# Nanobody swaps against a VRR-NUC domain-containing protein

Target, a VRR-NUC domain-containing protein: MALPGGKAISTVRINMAEPIIRESKVEKRCCEYAQGRGWWVSKFTAPGKKAVPDRVLIRGGIVLFIEFKRPGEEPTAQQYHRHKEMRKAGANVTWVDNFADFKNYIIAFE

Starting nanobody, numbered sequentially: QVQLVESGGGLVQPGGSLRLSCAASGFTFSDEFMYWVRQAPGKGPEWLSHMNPDGGAKKYTDSVKGRFTISRDNAKNTLYLQMNSLKPDDTAVYYCVALDQGGGAKFYWGQGTQVTVSS

Structure prediction before any mutation:
Amino acid sequence: MALPGGKAISTVRINMAEPIIRESKVEKRCCEYAQGRGWWVSKFTAPGKKAVPDRVLIRGGIVLFIEFKRPGEEPTAQQYHRHKEMRKAGANVTWVDNFADFKNYIIAFE
Amino acid sequence: QVQLVESGGGLVQPGGSLRLSCAASGFTFSDEFMYWVRQAPGKGPEWLSHMNPDGGAKKYTDSVKGRFTISRDNAKNTLYLQMNSLKPDDTAVYYCVALDQGGGAKFYWGQGTQVTVSS
């Protein structure tokens, strides 16, 4: 995440071709990163309710629900509906298909 | 298409006040966290303040706490920053930033508005 005219590349990033990352690998990397930053991370289920987010993350009284998708994939219509329902109830609910967006998201709540 | 347009910047004397506005469109404004970020010449971005979607919780960095007030009007899709007791060190481009949770944890940035605090 960068501002217009901000530090985009001066810090180092060596461009390499990124491998295609499947949903389980994105989720694993993201969860390990969050755990390393002190987030309590668990799978989330809601008996009797379909299409709930995959994970719940908790730190310092902040609770986040996150759906993990394969790169380029969006939530299903049923997932979008459930996520919006949960947000209306006051929950923080998002989805990610890559590590960079996930990292930016959890840092924004720290 | 998400758009954030800042306004209200300008030249002001030390001790003066300005009110910045950010007009938002292209997303459900009332569902999203909103942020103010500034970037002074030759420095990295400084995240100043944010506000949760329903307006109930506000946070400020120490450098502006007590002087700046973030607010939002969800009926007008507008975010505000009231800046009081301005100092030369507040000189920067000020950006409105939205976190779109429904769209997949995306941050959207405005083009910025210049604030210059000088005698």

All structures and binding outcomes here were computed, and none was measured.

## CDR3 and the target strand

Step 1 made the swap L99E in the binder's CDR3, where Leu99 had rested against target Tyr105 and Phe109. With it adopted, the binder was predicted to bind more tightly, and this became the incumbent. Glu99 stayed against Tyr105 and hydrogen-bonded to target Thr94. The pose shifted, letting binder Asp31 form a salt bridge with target Lys84, so the gain may have come partly from repositioning.

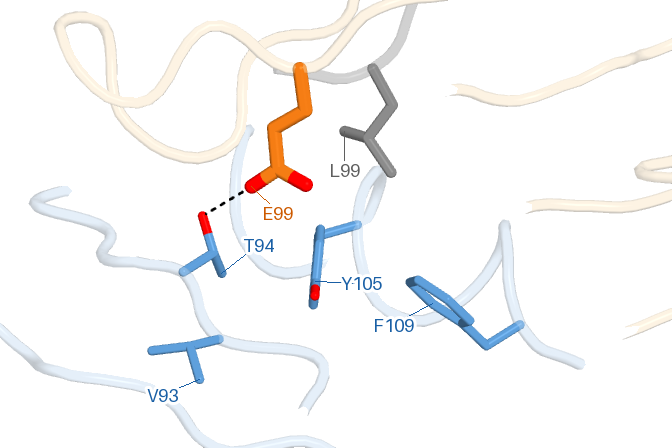
L99E near target Thr94, Tyr105 and Phe109, with the old side chain gray, the new one orange and target residues blue. Throughout, dashed lines are the polar contacts of just the one model drawn; the text follows the consensus of the predictions, so the two can differ.

Step 2 tried Q101R. Binder Gln101 had leaned on target Arg87 and hydrogen-bonded to the Val93 backbone, while its own backbone bonded to Trp95. The variant was flagged as probably far looser than the incumbent. Arg101 kept only the bond to Trp95. A longer, positive side chain likely fitted poorly beside the target's own arginine.

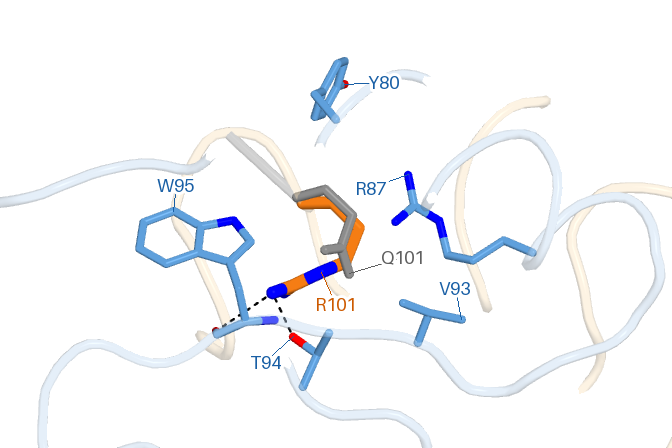
Q101R with target Arg87, Val93 and Trp95.

Step 3 modeled E99A+G104S. Binder Glu99 had engaged target Thr94 and Tyr105, while Gly104 only grazed Thr94 and Trp95. The pair appeared to impair binding severely. Ser104 met Trp95, but Ala99 made no lasting contact, and binder Asn52 and Pro53 lost their hold on target Arg87. Either the shortening at 99 or the added side chain at 104 could have been responsible.

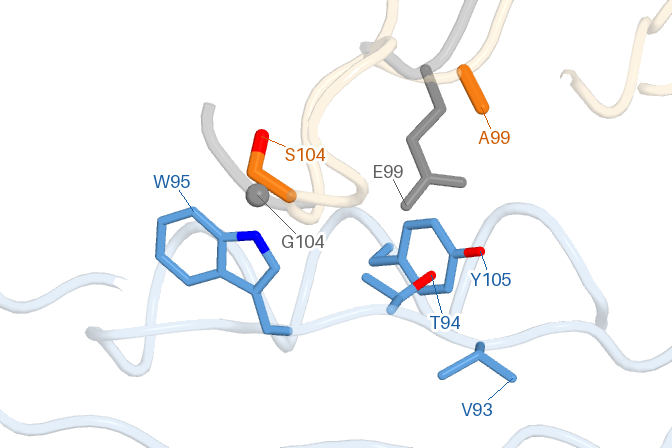
E99A+G104S with target Thr94, Trp95 and Tyr105.

## CDR1 and the target's C-terminal helix

Step 4 introduced Y35R+G102Q. Tyr35, in the binder's CDR1, had lain against target Phe109, and Gly102 had brushed Glu74, Tyr80 and Trp95. The variant was predicted to be a much worse binder than the incumbent. Arg35 still reached Phe109 and Gln102 engaged target Tyr80, but binder Asn52 lost its bond to the Arg87 backbone. A charge on a nonpolar surface may have been costly, though neither swap was isolated.

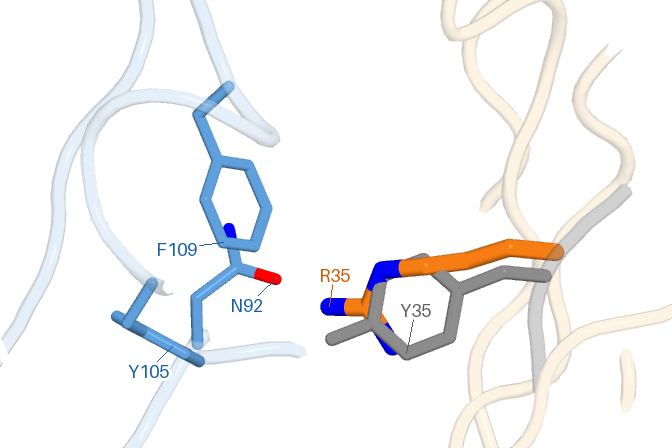
Y35R with target Asn92, Tyr105 and Phe109.

Step 5 tried Y35F+G102A at the same binder positions, Tyr35 against target Phe109 and Gly102 at the fringe of the interface. The binder bearing both was expected to engage the target more tightly, and it became the incumbent. Phe35 covered target Ala108 and Phe109, and the Ala102 backbone bonded to Trp95. The pose moved again, trading the Asp31 salt bridge for a bond from binder Lys59 to the target's Glu110 backbone. Removing a hydroxyl may have suited the nonpolar patch, and alanine may have steadied the loop.

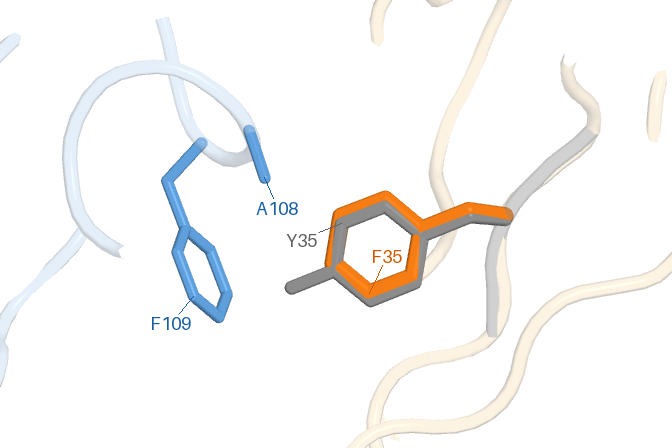
Y35F with target Ala108 and Phe109, the old binder laid onto the new pose.

Step 6 combined F35V+D100K. Binder Phe35 had covered target Ala108 and Phe109, whereas Asp100 hardly reached Thr94. Once these swaps were made, predicted binding was far looser. Neither new residue held a steady contact, and the pose shifted. Valine was probably too short to reach the helix, although the charge reversal could also have mattered.

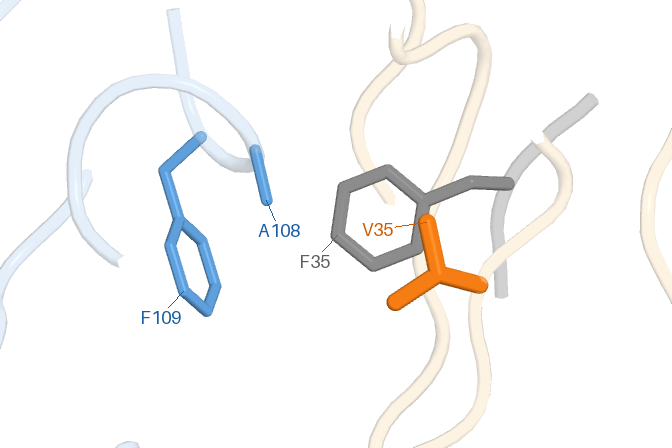
F35V with target Ala108 and Phe109.

Step 7 paired F35W+G104L, enlarging the binder's ring on target Ala108 and Phe109 and replacing the glycine that skimmed Thr94 and Trp95. This was flagged as probably much looser than the incumbent. No reliable pose emerged, so contacts could not explain the result. Crowding at either site was only a guess.

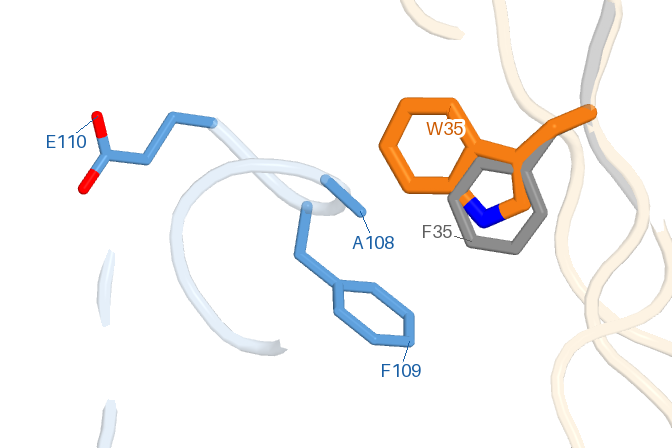
F35W with target Ala108, Phe109 and Glu110, the variant laid onto the earlier design's pose.

Step 8 modeled F33N+E99L. Binder Phe33 had touched target Ile62, Asn92 and Phe109, and Glu99 had hydrogen-bonded to Asn92 and Tyr105. The pair appeared to enhance binding and was carried forward. Asn33 now bonded to Asn92 while still touching Phe109, and Leu99 packed against Tyr105 and Phe109. Binder Gln101 gained bonds to Asn92 and Tyr105. With polar partners supplied by these neighbors, position 99 may have been free to serve the aromatic rings. Glutamate's earlier advantage thus seemed to depend on its surroundings.

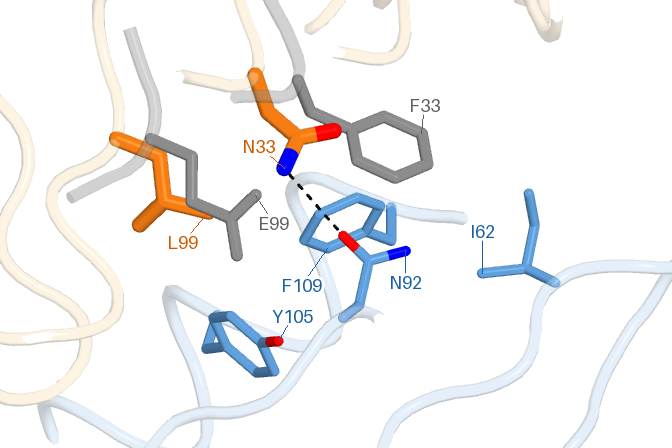
F33N+E99L with target Ile62, Asn92, Tyr105 and Phe109.

Step 9 tested F35Y+G104K. Binder Phe35 had sat on target Ala108 and Phe109, and Gly104 lay just within reach of Thr94, Trp95 and Asp101. The variant was computed to be a far worse binder than the incumbent. Tyr35 kept only Phe109, and Lys104 leaned on Trp95 without pairing with the nearby aspartate. The pose shifted, and binder Asn33 and Leu99 both left Phe109, suggesting that the added bulk had displaced the central contacts.

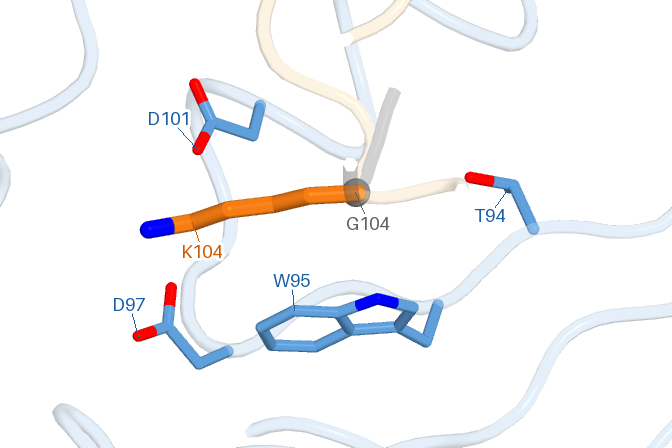
G104K with target Thr94, Trp95, Asp97 and Asp101.

## CDR2 and the CDR3 tip

Step 10 brought H50L+N52R into the binder's CDR2. His50 had packed against target Phe109 and hydrogen-bonded to its backbone, while Asn52 had no stable partner. The binder bearing both was predicted to engage less tightly than the incumbent. Leu50 preserved the packing but could not make the bond. Arg52 reached the target's Gly90 backbone, apparently without offsetting that loss.

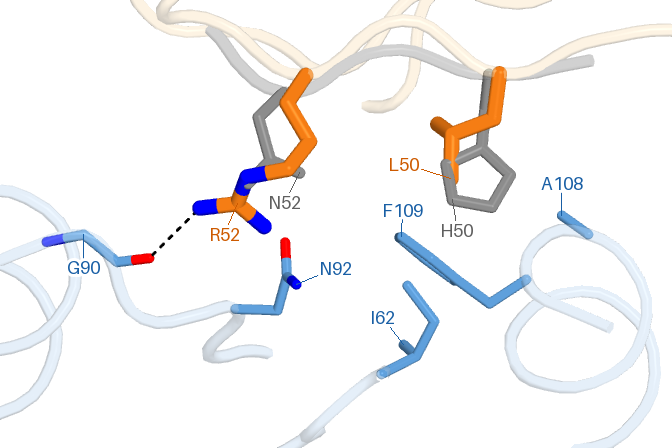
H50L+N52R with target Gly90, Asn92 and Phe109.

Step 11 applied G103I+G104F to adjacent binder glycines, both in faint contact with target Trp95. With these in place, the binder was expected to bind far more loosely. Ile103 added little, and Phe104 packed against target Trp95 and Asp97. However, binder Ala105 lost its packing on Thr94, and Lys106 lost its salt bridge to target Asp101. Bulky residues probably distorted a turn that relied on glycine's flexibility.

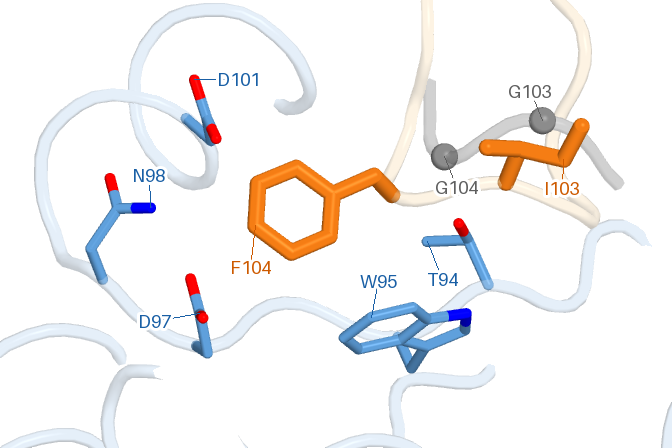
G103I+G104F with target Thr94, Trp95, Asp97 and Asp101.

Step 12 tried N33F+A105G. Binder Asn33 had bonded to target Asn92 and touched Phe109. Ala105 had nestled against Thr94 and Tyr105, its backbone bonded to Thr94. The pair was flagged as probably far looser. Phe33 touched Asn92 without the hydrogen bond, Gly105 retained only the backbone bond, and binder Gln101 stopped packing on Asn92 and Tyr105. Losing either the amide or the methyl group could have loosened this cluster.

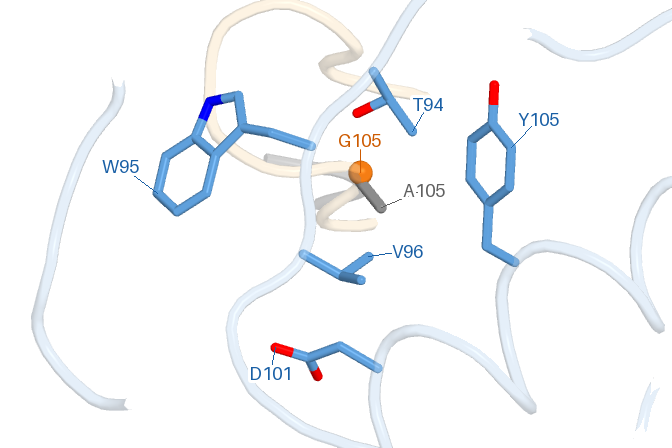
A105G with target Thr94, Trp95 and Tyr105.

Step 13 modeled F35V+L99K, replacing binder residues that together had covered target Tyr105, Ala108 and Phe109. Binding appeared greatly impaired. The variant had no trustworthy pose from which to read a cause. Shrinking one hydrophobic residue and charging the other would plausibly have weakened the fit to that patch.

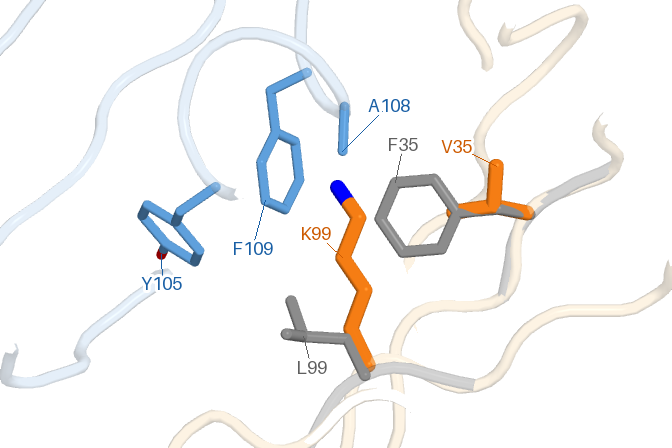
F35V+L99K with target Tyr105, Ala108 and Phe109, the variant laid onto the earlier design's pose.

Step 14 combined K59R+G104L. Binder Lys59 had lain along target Ile62 and Glu110, bonding to the latter's backbone, while Gly104 had only skirted the strand. The variant was predicted to be a much worse binder. The new arginine kept Glu110 but left Ile62 and came close to the target's own Arg59. Leu104 touched target Trp95 and Val96, and the binder's Lys106 salt bridge disappeared. Charge repulsion and a disturbed turn were both plausible causes.

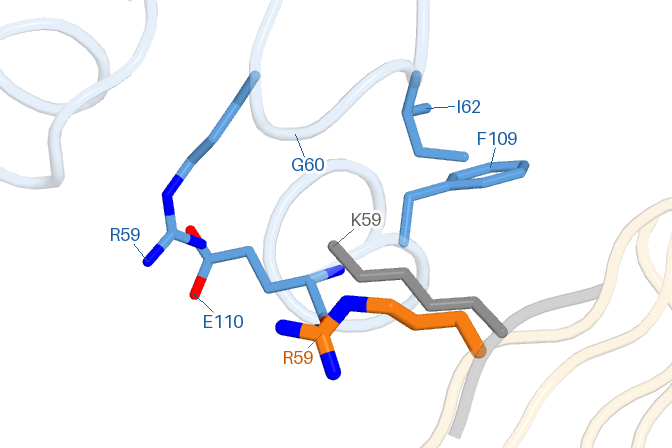
K59R with target Arg59, Ile62 and Glu110.

## The helix face and the strand edge

Step 15 restored the starting CDR1 with N33F+F35Y. Binder Asn33 had bonded to target Asn92, and Phe35 had spanned Ala108 and Phe109. The binder bearing these swaps was expected to engage far less tightly than the incumbent. Phe33 touched only Phe109, Tyr35 only Ala108, and binder His50 lost its packing on Phe109. The missing Asn92 bond and the added hydroxyl may each have contributed.

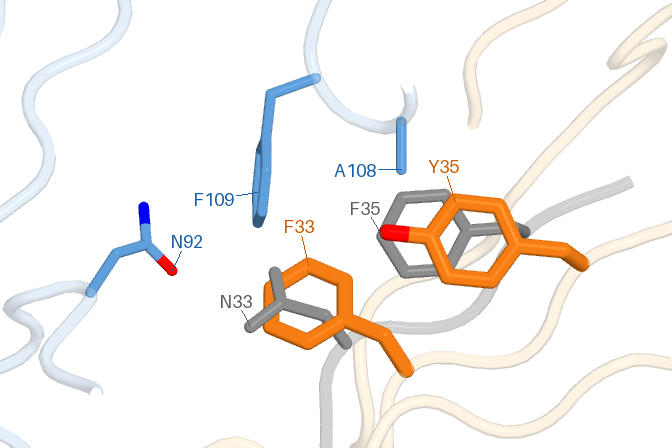
N33F+F35Y with target Asn92, Ala108 and Phe109.

Step 16 made G104V alone, at the binder glycine that glanced off target Thr94, Trp95 and Asp101. Once it was made, predicted binding became far looser. Val104 packed against Trp95 and Asp101, but binder Ala105 lost its backbone bond to Thr94 while Gly103 gained one, and Gln101 lost packing on the strand. The loop seemed to have rearranged. This single swap suggested that glycine mattered for loop shape, consistent with every earlier replacement there.

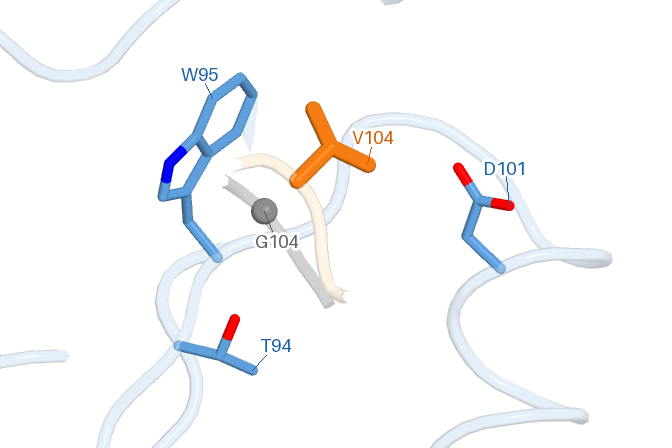
G104V with target Thr94, Trp95 and Asp101.

Step 17 tested K59M+G103V. Binder Lys59 had engaged target Ile62 and Glu110, and Gly103 had scarcely met Trp95. The variant was flagged as probably looser than the incumbent. Met59 kept Ile62 but lost Glu110, and Val103 remained peripheral. Removing the positive group beside the target's acidic end was a likely cost, though valine could also have strained the turn.

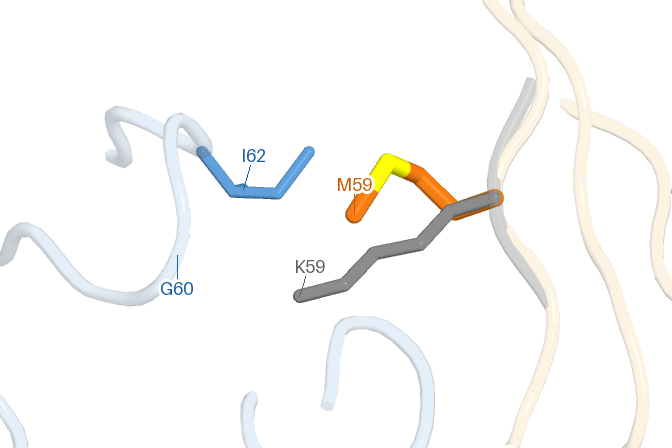
K59M with target Gly60 and Ile62, the old binder laid onto the new pose.

Step 18 modeled F35R alone, replacing the binder's ring on target Ala108 and Phe109. It appeared to impair binding sharply. Arg35 touched Ala108 and bonded to its backbone but left Phe109, and binder Asn33 and Gln101 both lost their bonds to target Asn92. The new hydrogen bond seemed a poor exchange for aromatic packing that also supported neighboring contacts.

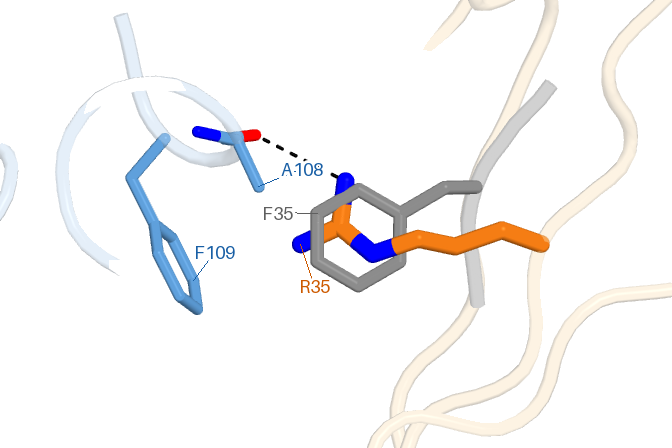
F35R with target Ala108 and Phe109.

Step 19 tried A105M, where the binder's alanine had fitted against target Thr94 and Tyr105. The variant was computed to be a worse binder than the incumbent. Met105 reached further, to target Ile66, Val96, Asp101 and Phe102, and the backbone bond moved from Thr94 to Trp95. Meanwhile, binder Gln101 lost its bonds to Asn92 and Tyr105. The extra packing probably came at the price of that polar network.

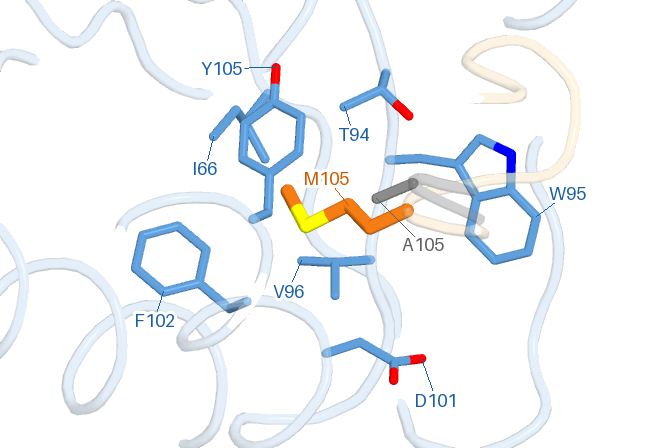
A105M with target Ile66, Thr94, Val96, Phe102 and Tyr105.

## The complete interface

The best design was the incumbent from step 8, carrying F33N+Y35F+G102A, with position 99 back at leucine. It was predicted to bind far better than the start, and its interface was modeled with confidence.

Final sequence: QVQLVESGGGLVQPGGSLRLSCAASGFTFSDENMFWVRQAPGKGPEWLSHMNPDGGAKKYTDSVKGRFTISRDNAKNTLYLQMNSLKPDDTAVYYCVALDQAGGAKFYWGQGTQVTVSS

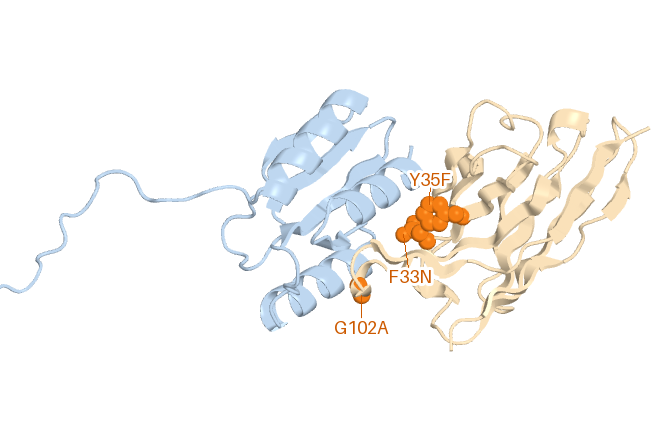
The whole final complex, with the target pale blue, the binder pale orange and side chains that differ from the start as orange spheres.

The predictions favored nonpolar cover for target Tyr105, Ala108 and Phe109, supplied by binder Phe35 and Leu99 alongside the untested Trp47 and Phe107. At 35, phenylalanine fared best, although only the arginine replacement was tried alone. Position 99 accepted glutamate in an earlier setting, but leucine accompanied Asn33 in the best design.

Around that patch, the models favored well-placed polar groups. Binder Asn33 and Gln101 bonded to target Asn92, His50 and Lys59 bonded to the backbone of target Phe109 and Glu110, and Lys106 paired with target Asp101.

Along the target strand at Thr94 and Trp95, the predictions favored a compact CDR3 making backbone hydrogen bonds, with alanine at 102 and 105 and glycine at 104 and probably 103. They argued against arginine at 35 or 101, a side chain at 104, and bulk at 105 that added contacts while displacing existing hydrogen bonds.